Q: What chemical problem does this site on orotate phosphoribosyltransferase pose?

A: It mixes aromatic and aliphatic side chains with hydroxyls, backbone groups and charges of both signs. A binder has to cover the greasy parts without burying polar groups unpartnered. All structures and outcomes here are computed predictions, not measurements.

Q: The target sequence is: MGGNQILKQIIAKHLLDIQAVFLRPNEPFTWASGILSPIYCDNRLTLSFPEVRNDVASGISKLVKEHFPEAEMIAGTATAGIPHAALAADHLNLPMCYVRSKPKAHGKGNQIEGAVQEGQKTVVIEDLISTGGSVLEACAALQAAGCEVLGVVSIFTYGLPKAEEAFAKAELPYYSLTDYDTLTEVALENGNIHSDDLKKLQTWKRNPESKDWFKK

The starting minibinder, 66 residues long, is: QYVASPAESQEFAFVAMEADRYAQDHRDDDDEDYRRVIAILQRYAASGGALSDADLRWLKRLLRLR

Structure prediction before any mutation:
């Protein structure tokens, strides 16, 4: 009953400790779109820390076994999702493929590297879920290649309303090792942020494109 | 300036956030696609959250969205 929450806390603490994720509610980042954000994520750093990388691989394997016990293949998403998919596939003793970020010039299955079989029950591994658009396109590419996509497992999700809507529309479940809410709770416990910052952080999550969270 | 409907604004924000991730992931590539994504996002920010039809179609094609 608390096992997934404990996992979420462990992974969130790892991401904060190695600085794969930064929370700066009082000195925010500006994303290329102009979004004023209290958070910056680069989960590629997890690969450089064996203890963290192993906990990520083990955690993904646990989520796949729990939610998708019928899985027959693990699919990575290029580029950051590929190493984690490979490690999870090794834990699960399952075949692997991955979805390219850009398709080859033409031809069916031109986005998939690896052998796939018609009807193969596939779980997709993603690094980060923002809106879910890119990973859902990877799911569509696998479906077009003949796979039965069961769902998505990721390291981190912001848990945005846009992502919930996108996955619901696609009728695909998704699960993450950790999420924005758990990260902020762990950051408070660690002293990375103050309790006064929590309201700002939740306001941002509800509407990331608004600057109101910072100008209160 | 074009004034987007609520449904259009939600779609633009969805696509712009996916483009933010693309820009972050490809910031070291410094190729034509990366530079175009940045230019589009700068126009999006400057317009108060609007994407032209051409920019929307191009981003969707690059990102393979819907």
């Amino acid at each position: 009953m608390g096992g997934n929450q404990i996992l979420k806390q462990i992974i969130a603490k790892h991401l904060l400790d190695i600085q794969a994720v930064f929370l700066r509610p009082n000195e925010p980042f500006t994303w290329a779109s102009g979004i004023l954000s209290p958070i910056y994520c680069d989960n590629r750093l997890t690969l450089s820390f064996p203890e963290v990388r192993n906990d990520v691989a083990s955690g993904i394997s646990k989520l796949v076994k729990e939610h998708f016990p019928e899985a027959e293949m693990i699919a990575g998403t290029a580029t950051a999702g590929i190493p984690h998919a490979a490690l999870a596939a090794d834990h699960l003793n399952l075949p692997m493929c991955y979805v390219r970020s850009k398709p080859k010039a033409h031809g069916k299955g031109n986005q998939i590297e690896g052998a796939v079989q018609e009807g193969q029950k596939t779980v997709v591994i993603e690094d980060l879920i923002s809106t879910g658009g890119s990973v859902l396109e990877a799911c569509a590419a696998l479906q077009a290649a003949g796979c039965e996509v069961l769902g998505v497992v990721s390291i981190f999700t912001y848990g945005l309303p846009k992502a919930e809507e996108a996955f619901a529309k696609a009728e695909l479940p998704y699960y993450s090792l950790t999420d924005y809410d758990t990260l902020t709770e762990v950051a408070l416990e660690n002293g990375n942020i103050h309790s006064d910052d929590l309201k700002k952080l939740q306001t941002w999550k509800r509407n990331p494109e608004s600057k109101d969270w910072f100008k209160k | 300036q074009y004034v987007a409907s609520p449904a259009e604004s939600q779609e633009f924000a969805f696509v712009a956030m996916e483009a933010d991730r693309y820009a972050q992931d490809h910031r070291d590539d410094d190729d034509e696609d990366y530079r175009r994504v940045i230019a589009i996002l700068q126009r999006y920010a400057a317009s108060g959250g609007a994407l032209s039809d051409a920019d929307l179609r191009w981003l969707k094609r690059l990102l393979r969205l819907r």

Each candidate makes substitutions in the current lead, initially this design. One changes phenylalanine 14 to tyrosine, arginine 21 to glutamine and aspartate 25 to lysine, all in helix 1. Phe14 rests on target Thr131, Gly133 and Ala166; Arg21 pairs with target Glu126 and hydrogen-bonds to Leu128's backbone; Asp25 grazes target Arg44. Stronger or weaker predicted binding?

A: Weaker. Lys25 takes over the salt bridge, but Tyr14 keeps only target Thr131, and Gln21 merely lies against target Ser130. The lost contacts may outweigh the gain.

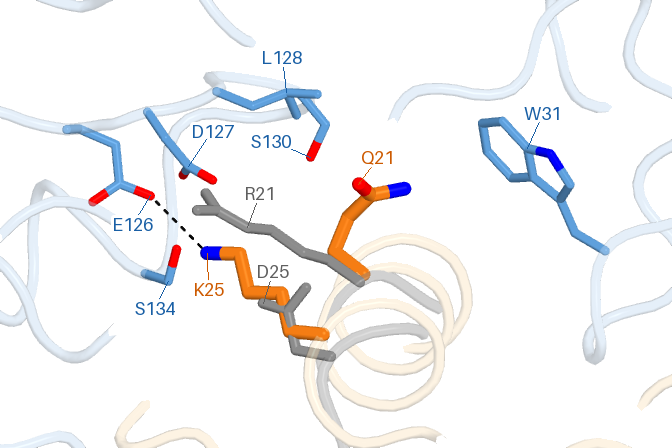
Arginine 21 to glutamine and aspartate 25 to lysine near target Glu126, Leu128 and Ser130, with old side chains gray, new ones orange and target residues blue. Throughout, dashed lines are the polar contacts of just the one model drawn; a bond that most other predictions lack is treated as absent in the text.

Q: Next come alanine 13 to phenylalanine, arginine 21 to glutamine and arginine 64 to glycine. Ala13, in helix 1, touches target Glu209; loop residue Arg64 contacts target Pro103 and Gln111. Is this expected to enhance or reduce affinity?

A: Reduce it. Phe13 additionally reaches target Ile35 and Pro208, but Gln21 and Gly64 hardly touch anything. Losing both arginines' hydrogen bonds may be the cost.

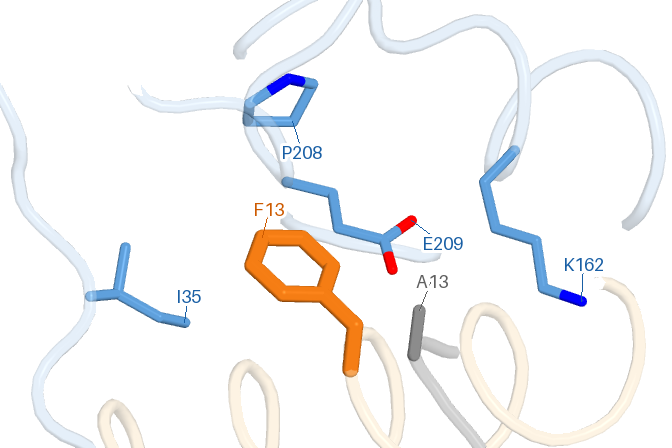
Alanine 13 to phenylalanine near target Ile35, Pro208 and Glu209.

Q: Should I worry about aspartate 25 to lysine alone, at that marginal contact with target Arg44?

A: No, predicted binding is about unchanged. Lys25 only brushes target Arg44 and Ala78. Binder Arg21 loses its salt bridge while Arg27 gains a hydrogen bond, perhaps partly compensating.

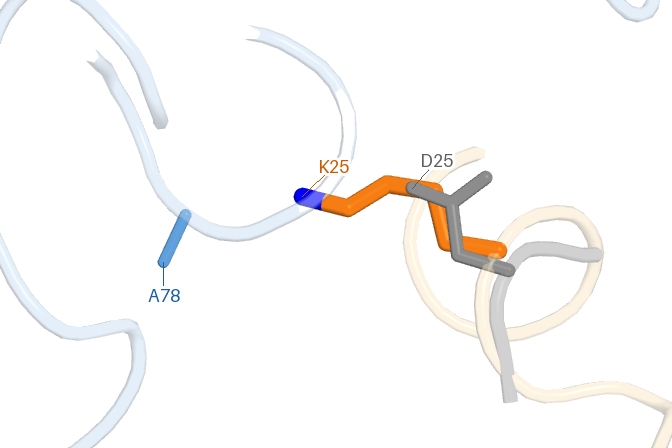
Aspartate 25 to lysine near target Ala78.

Q: Take alanine 13 to lysine, glutamate 18 to glutamine and tyrosine 44 to methionine. Ala13 meets target Glu209, Glu18 hydrogen-bonds to target Thr131, Gly133 and Ser134, and Tyr44, in helix 2, touches target Ser33. Does this outperform the current lead?

A: No, it is predicted to underperform badly, with no reliable placement. Backbone amides and hydroxyls suit a carboxylate, so neutralizing Glu18 is one suspect.

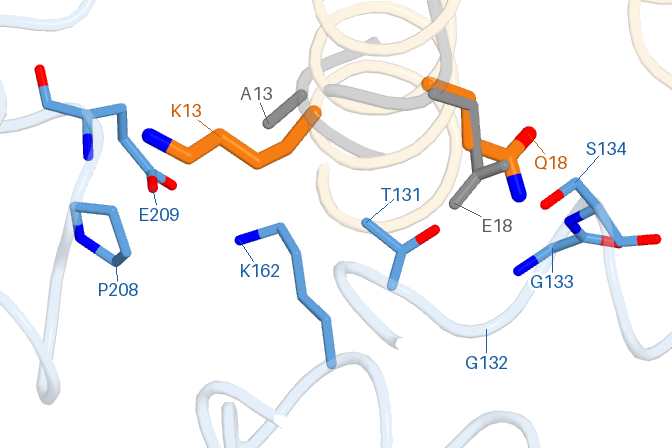
Glutamate 18 to glutamine and alanine 13 to lysine, overlaid on the lead's pose near target Thr131, Ser134 and Glu209.

Q: And glutamine 24 to arginine, leucine 41 to isoleucine and arginine 64 to glutamate? Gln24, in helix 1, touches target Tyr40 and bonds to Cys41's backbone; Leu41, in helix 2, covers target Ala32 and Ser33; Arg64 bonds to target Gln111. Stronger or weaker?

A: Much weaker in the prediction, and its position is uncertain. Two charge changes and a reshaped packing residue leave the cause unresolved.

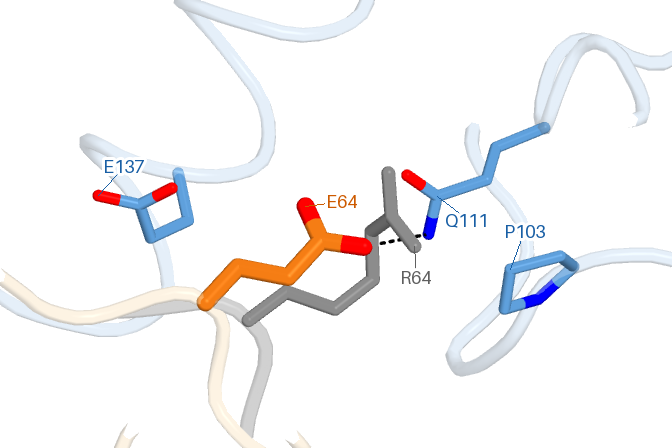
Arginine 64 to glutamate near target Pro103, Gln111 and Glu137.

Q: Consider phenylalanine 14 to proline, alanine 23 to leucine and glutamine 24 to proline. Phe14 meets target Thr131, Ala23 skims target Ala32, and Gln24 meets target Tyr40. Enhancing or reducing?

A: Expected to be sharply reducing, with no dependable binding mode. Proline lacks a backbone amide hydrogen, so two probably disrupt helix 1.

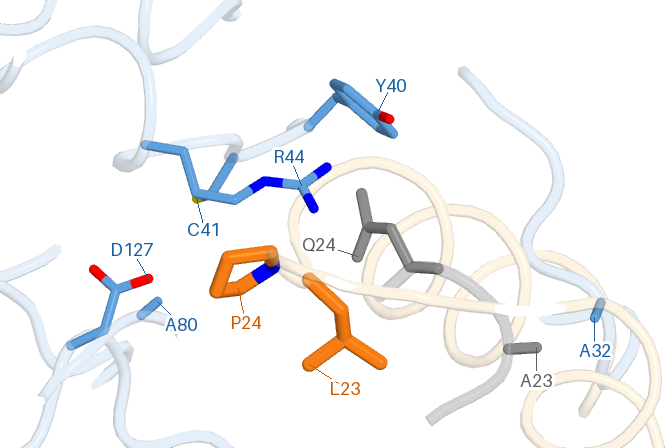
Glutamine 24 to proline and alanine 23 to leucine, overlaid on the lead's pose near target Ala32, Tyr40 and Cys41.

Q: Might aspartate 20 to tyrosine, arginine 21 to aspartate and glutamine 24 to lysine wreck binding? Asp20 hydrogen-bonds to the target's Ala32–Ser33 loop, Arg21 pairs with target Glu126, and Gln24 bonds to target Cys41.

A: Yes, binding is predicted to worsen greatly, without a settled arrangement. Tyrosine may crowd that loop, and Asp21 could repel target Glu126.

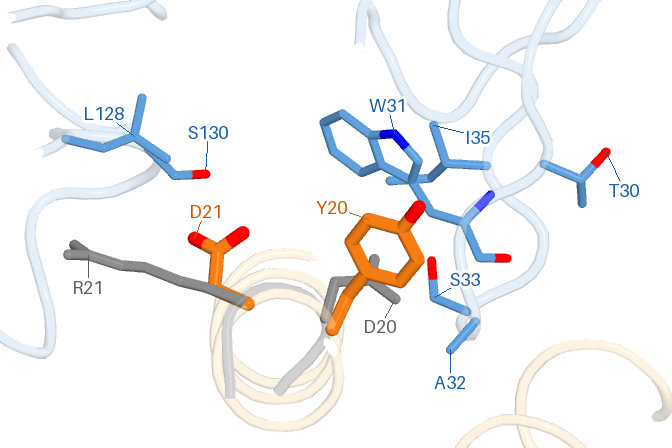
Aspartate 20 to tyrosine and arginine 21 to aspartate, overlaid on the lead's pose near target Ala32, Ser33 and Leu128.

Q: Tyr22, in helix 1, has no consistent target contact. Does tyrosine 22 to lysine outperform the current lead?

A: No, it is predicted to underperform. Lys22 just grazes target Ser101, and binder Gln24 and Arg66 each lose a hydrogen bond. The contacts don't clearly explain the decline.

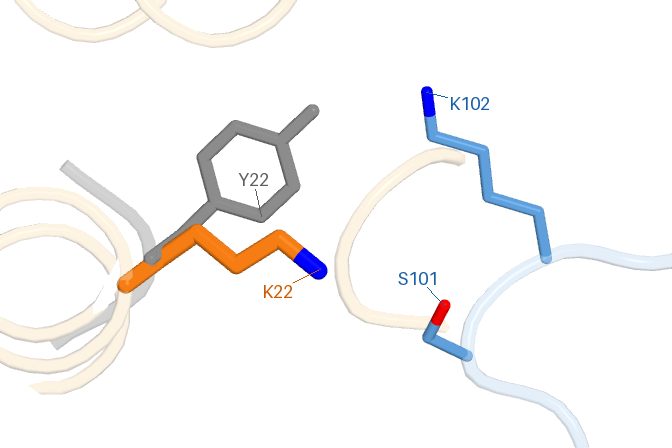
Tyrosine 22 to lysine near target Ser101 and Lys102.

Q: Is phenylalanine 14 to glutamine, replacing the ring against target Thr131, Gly133 and Ala166, stronger or weaker?

A: Neither; predicted binding is equivalent. Gln14 leans on target Lys162 instead, suggesting that the ring is dispensable.

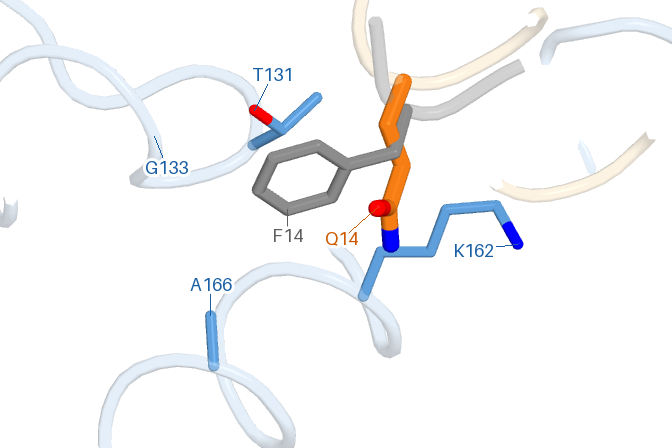
Phenylalanine 14 to glutamine near target Thr131, Lys162 and Ala166.

Q: What about phenylalanine 14 to isoleucine, leucine 41 to tyrosine and arginine 66 to glycine? Phe14 touches target Thr131, Leu41 covers target Ala32 and Ser33, and terminal Arg66 makes a backbone bond to target Glu137. Enhancing or reducing?

A: Expected to be strongly reducing, with no trustworthy complex. Tyr41 may fit poorly, though its effect isn't isolated.

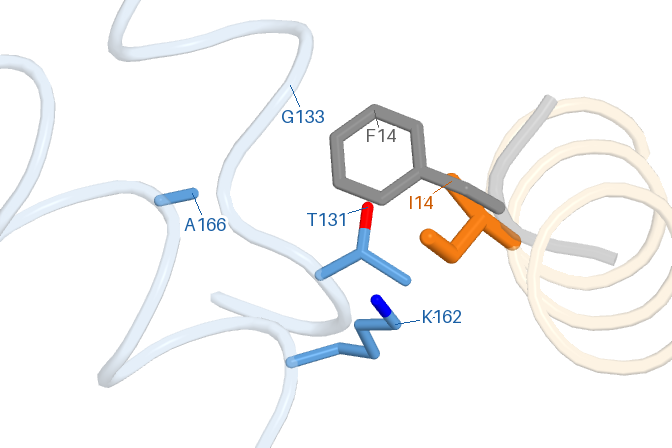
Phenylalanine 14 to isoleucine near target Thr131, Gly133 and Ala166.

Q: Loop residue Arg27 pairs with target Asp42 but sits near target Arg44. Is arginine 27 to lysine a worry?

A: No, it seems to leave predicted binding alone. Lys27 only brushes target Tyr40. Perhaps the lost attraction and repulsion roughly cancel.

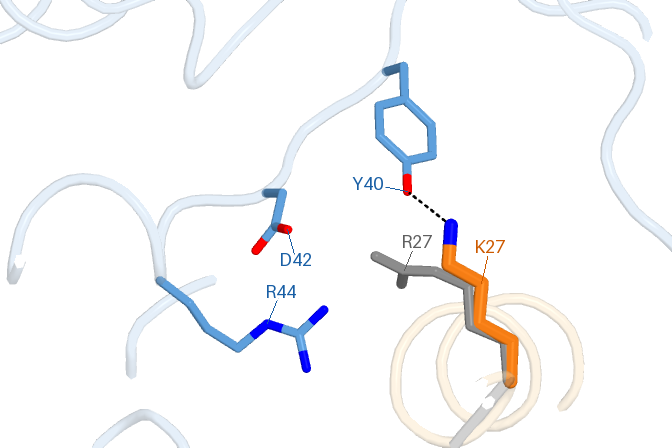
Arginine 27 to lysine near target Tyr40, Asp42 and Arg44.

Q: Now methionine 17 to leucine, aspartate 20 to tryptophan and arginine 21 to threonine. Met17 nestles among target Trp31, Ile35, Thr131 and Leu160; Asp20 bonds to target Ser33, and Arg21 to target Glu126. Does this outperform the current lead?

A: No, it falls far behind in the prediction and cannot be placed reliably. Three central residues change together; tryptophan seems especially ill-suited to replacing Asp20's bonds.

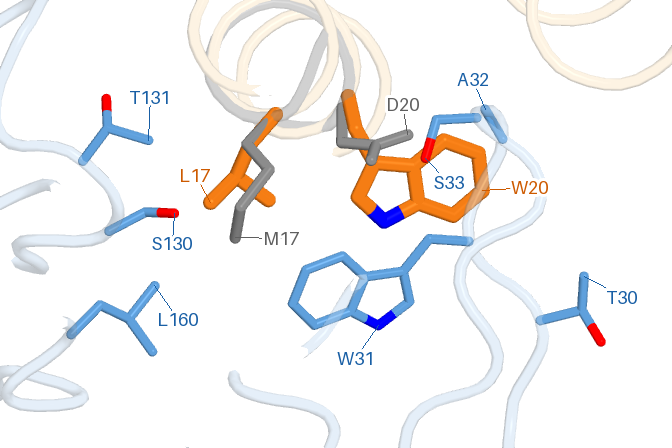
Methionine 17 to leucine and aspartate 20 to tryptophan, overlaid on the lead's pose near target Trp31, Ser33 and Leu160.

Q: Gln24 touches target Tyr40 and bonds to Cys41's backbone. Is glutamine 24 to isoleucine stronger or weaker?

A: Predicted to be stronger, and it becomes the current lead. Ile24 gives up the hydrogen bond but stays against target Tyr40. A nonpolar side chain probably suits that ring and costs less to strip of water.

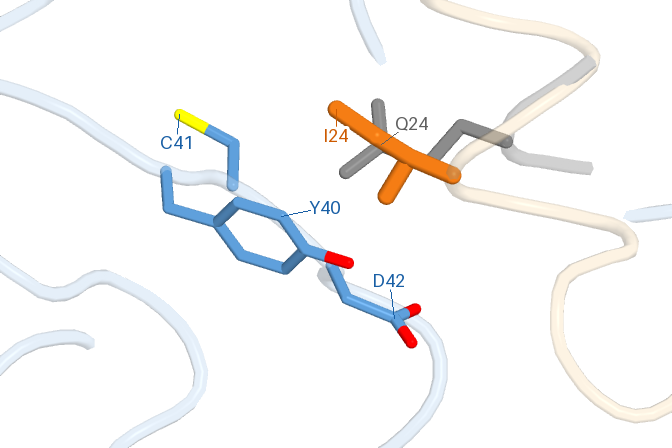
Glutamine 24 to isoleucine near target Tyr40, Cys41 and Asp42.

Q: Then phenylalanine 14 to threonine, aspartate 20 to threonine and arginine 64 to histidine? Phe14 meets target Thr131, Asp20 bonds to target Ala32 and Ser33, and Arg64 touches target Ser101, Pro103 and Gln111. Enhancing or reducing?

A: Expected to be heavily reducing, with no credible placement. Even a small polar replacement may fail to reproduce Asp20's bonds, although the other substitutions could contribute.

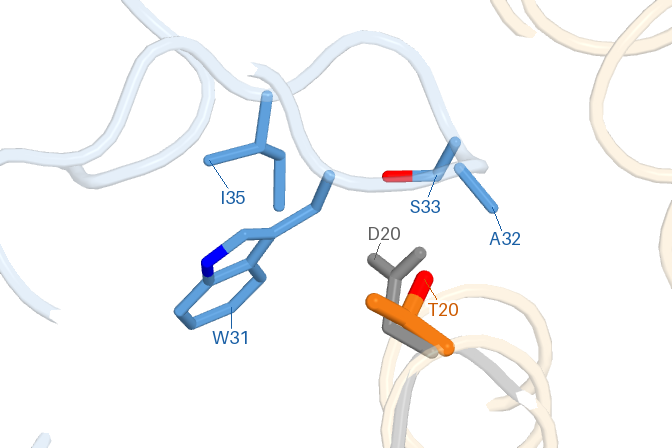
Aspartate 20 to threonine, overlaid on the lead's pose near target Trp31, Ala32 and Ser33.

Q: Should I worry about alanine 13 to phenylalanine, arginine 21 to glutamine and aspartate 25 to lysine? Ala13 touches target Glu209, Arg21 pairs with target Glu126, and Asp25 lies near like-charged target Asp42, its backbone bonded to target Arg44.

A: No, they should enhance predicted binding, and all three join Ile24 in the current lead. Phe13 covers target Ile35 and Pro208, Gln21 hydrogen-bonds to target Tyr158, and Lys25 forms a salt bridge with target Asp127. Each appeared earlier without a gain, so the benefit probably depends on their combination or on Ile24.

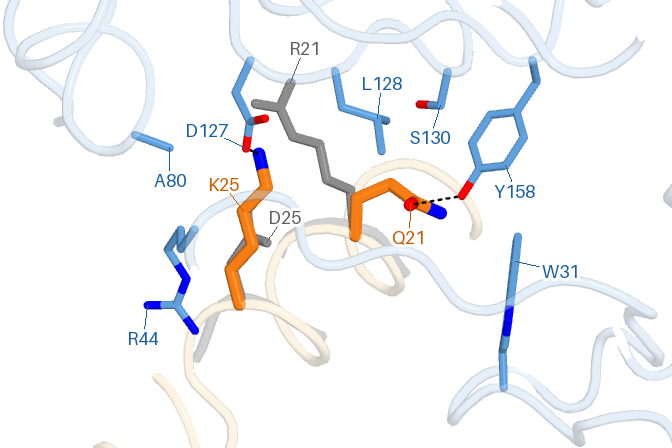
Arginine 21 to glutamine and aspartate 25 to lysine near target Arg44, Asp127 and Tyr158.

Q: Arg66 now forms a salt bridge with target Glu137. Does arginine 66 to glutamine outperform the current lead?

A: No, they are predicted to perform alike, so Arg66 stays. Gln66 still touches target Glu137; a salt bridge at the chain's end may be worth little.

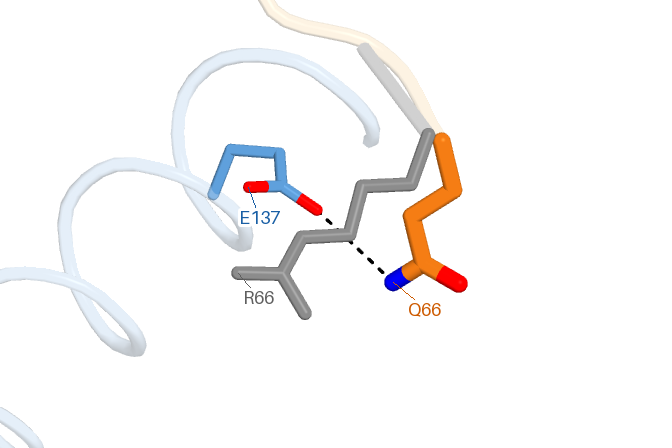
Arginine 66 to glutamine near target Glu137.

Q: Take glutamate 18 to histidine, tyrosine 44 to histidine and leucine 65 to methionine. Glu18 bonds to target Ser130 and Thr131, Tyr44 touches target Ser33, and loop residue Leu65 covers target Gly133 and Ser134. Stronger or weaker?

A: Far weaker, as modelled. His18 keeps bonds to both residues but loses the one to target Thr131's backbone, His44 scarcely reaches target Ser33, and Met65 retains only target Gly133. Losing the carboxylate may matter, as may the thinner packing.

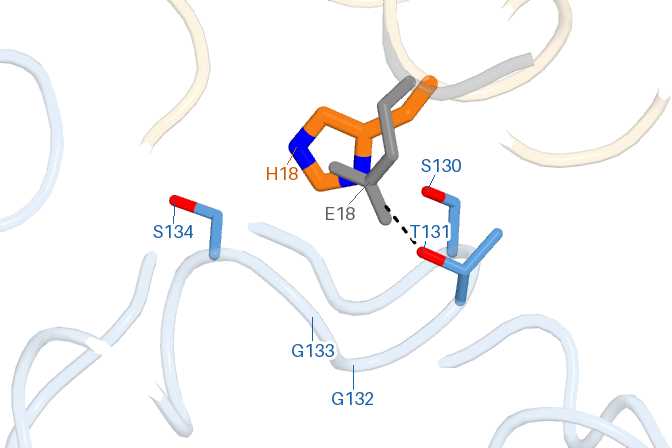
Glutamate 18 to histidine near target Ser130, Thr131 and Ser134.

Q: And tyrosine 2 to arginine, alanine 45 to lysine and arginine 61 to alanine? Tyr2 has no stable target contact, Ala45 in helix 2 skims target Ser33 and Gly34, and Arg61 in helix 3 grazes target Pro103. Enhancing or reducing?

A: Expected to be enhancing, and all three are kept. Lys45 settles against target Ser33 and Gly34, while Arg2 and Ala61 make no lasting contact. The extra coverage may help, but no substitution is isolated.

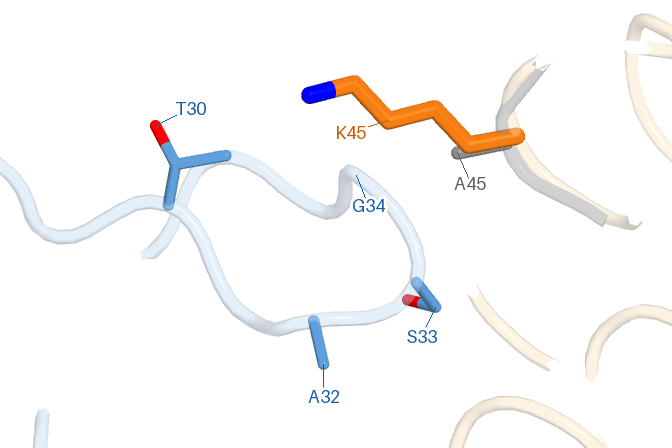
Alanine 45 to lysine near target Ser33 and Gly34.

Q: Which design is best overall?

A: That one, with a confidently modelled interface and far better predicted binding than the start: QRVASPAESQEFFFVAMEADQYAIKHRDDDDEDYRRVIAILQRYKASGGALSDADLRWLKALLRLR

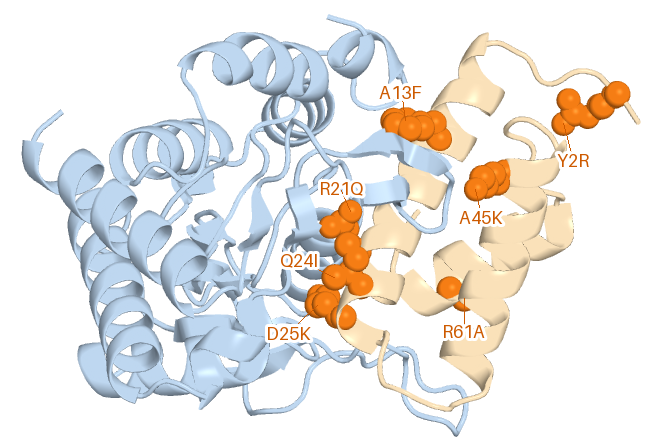
The final complex, with the target pale blue, the binder pale orange and side chains that differ from the start as orange spheres.

Q: What does this target want from a binder?

A: The predictions favor an interface carried by helix 1. Nonpolar Phe13, Met17 and Ile24 cover target Ile35, Trp31 and Tyr40. Carboxylates at binder positions 18 and 20 hydrogen-bond to the target's loops around Thr131 and Ser33. Gln21 and Lys25, favored in combination, reach target Tyr158 and Asp127. From helix 2, Leu41, Tyr44 and Lys45 enclose target Ser33.

Binder positions 14 and 66 tolerate glutamine, and 27 tolerates lysine. The predictions argue against prolines in helix 1, lysine at 22, and replacing Glu18, Asp20 or Leu41, though apart from position 22 those warnings rest on candidates with several substitutions.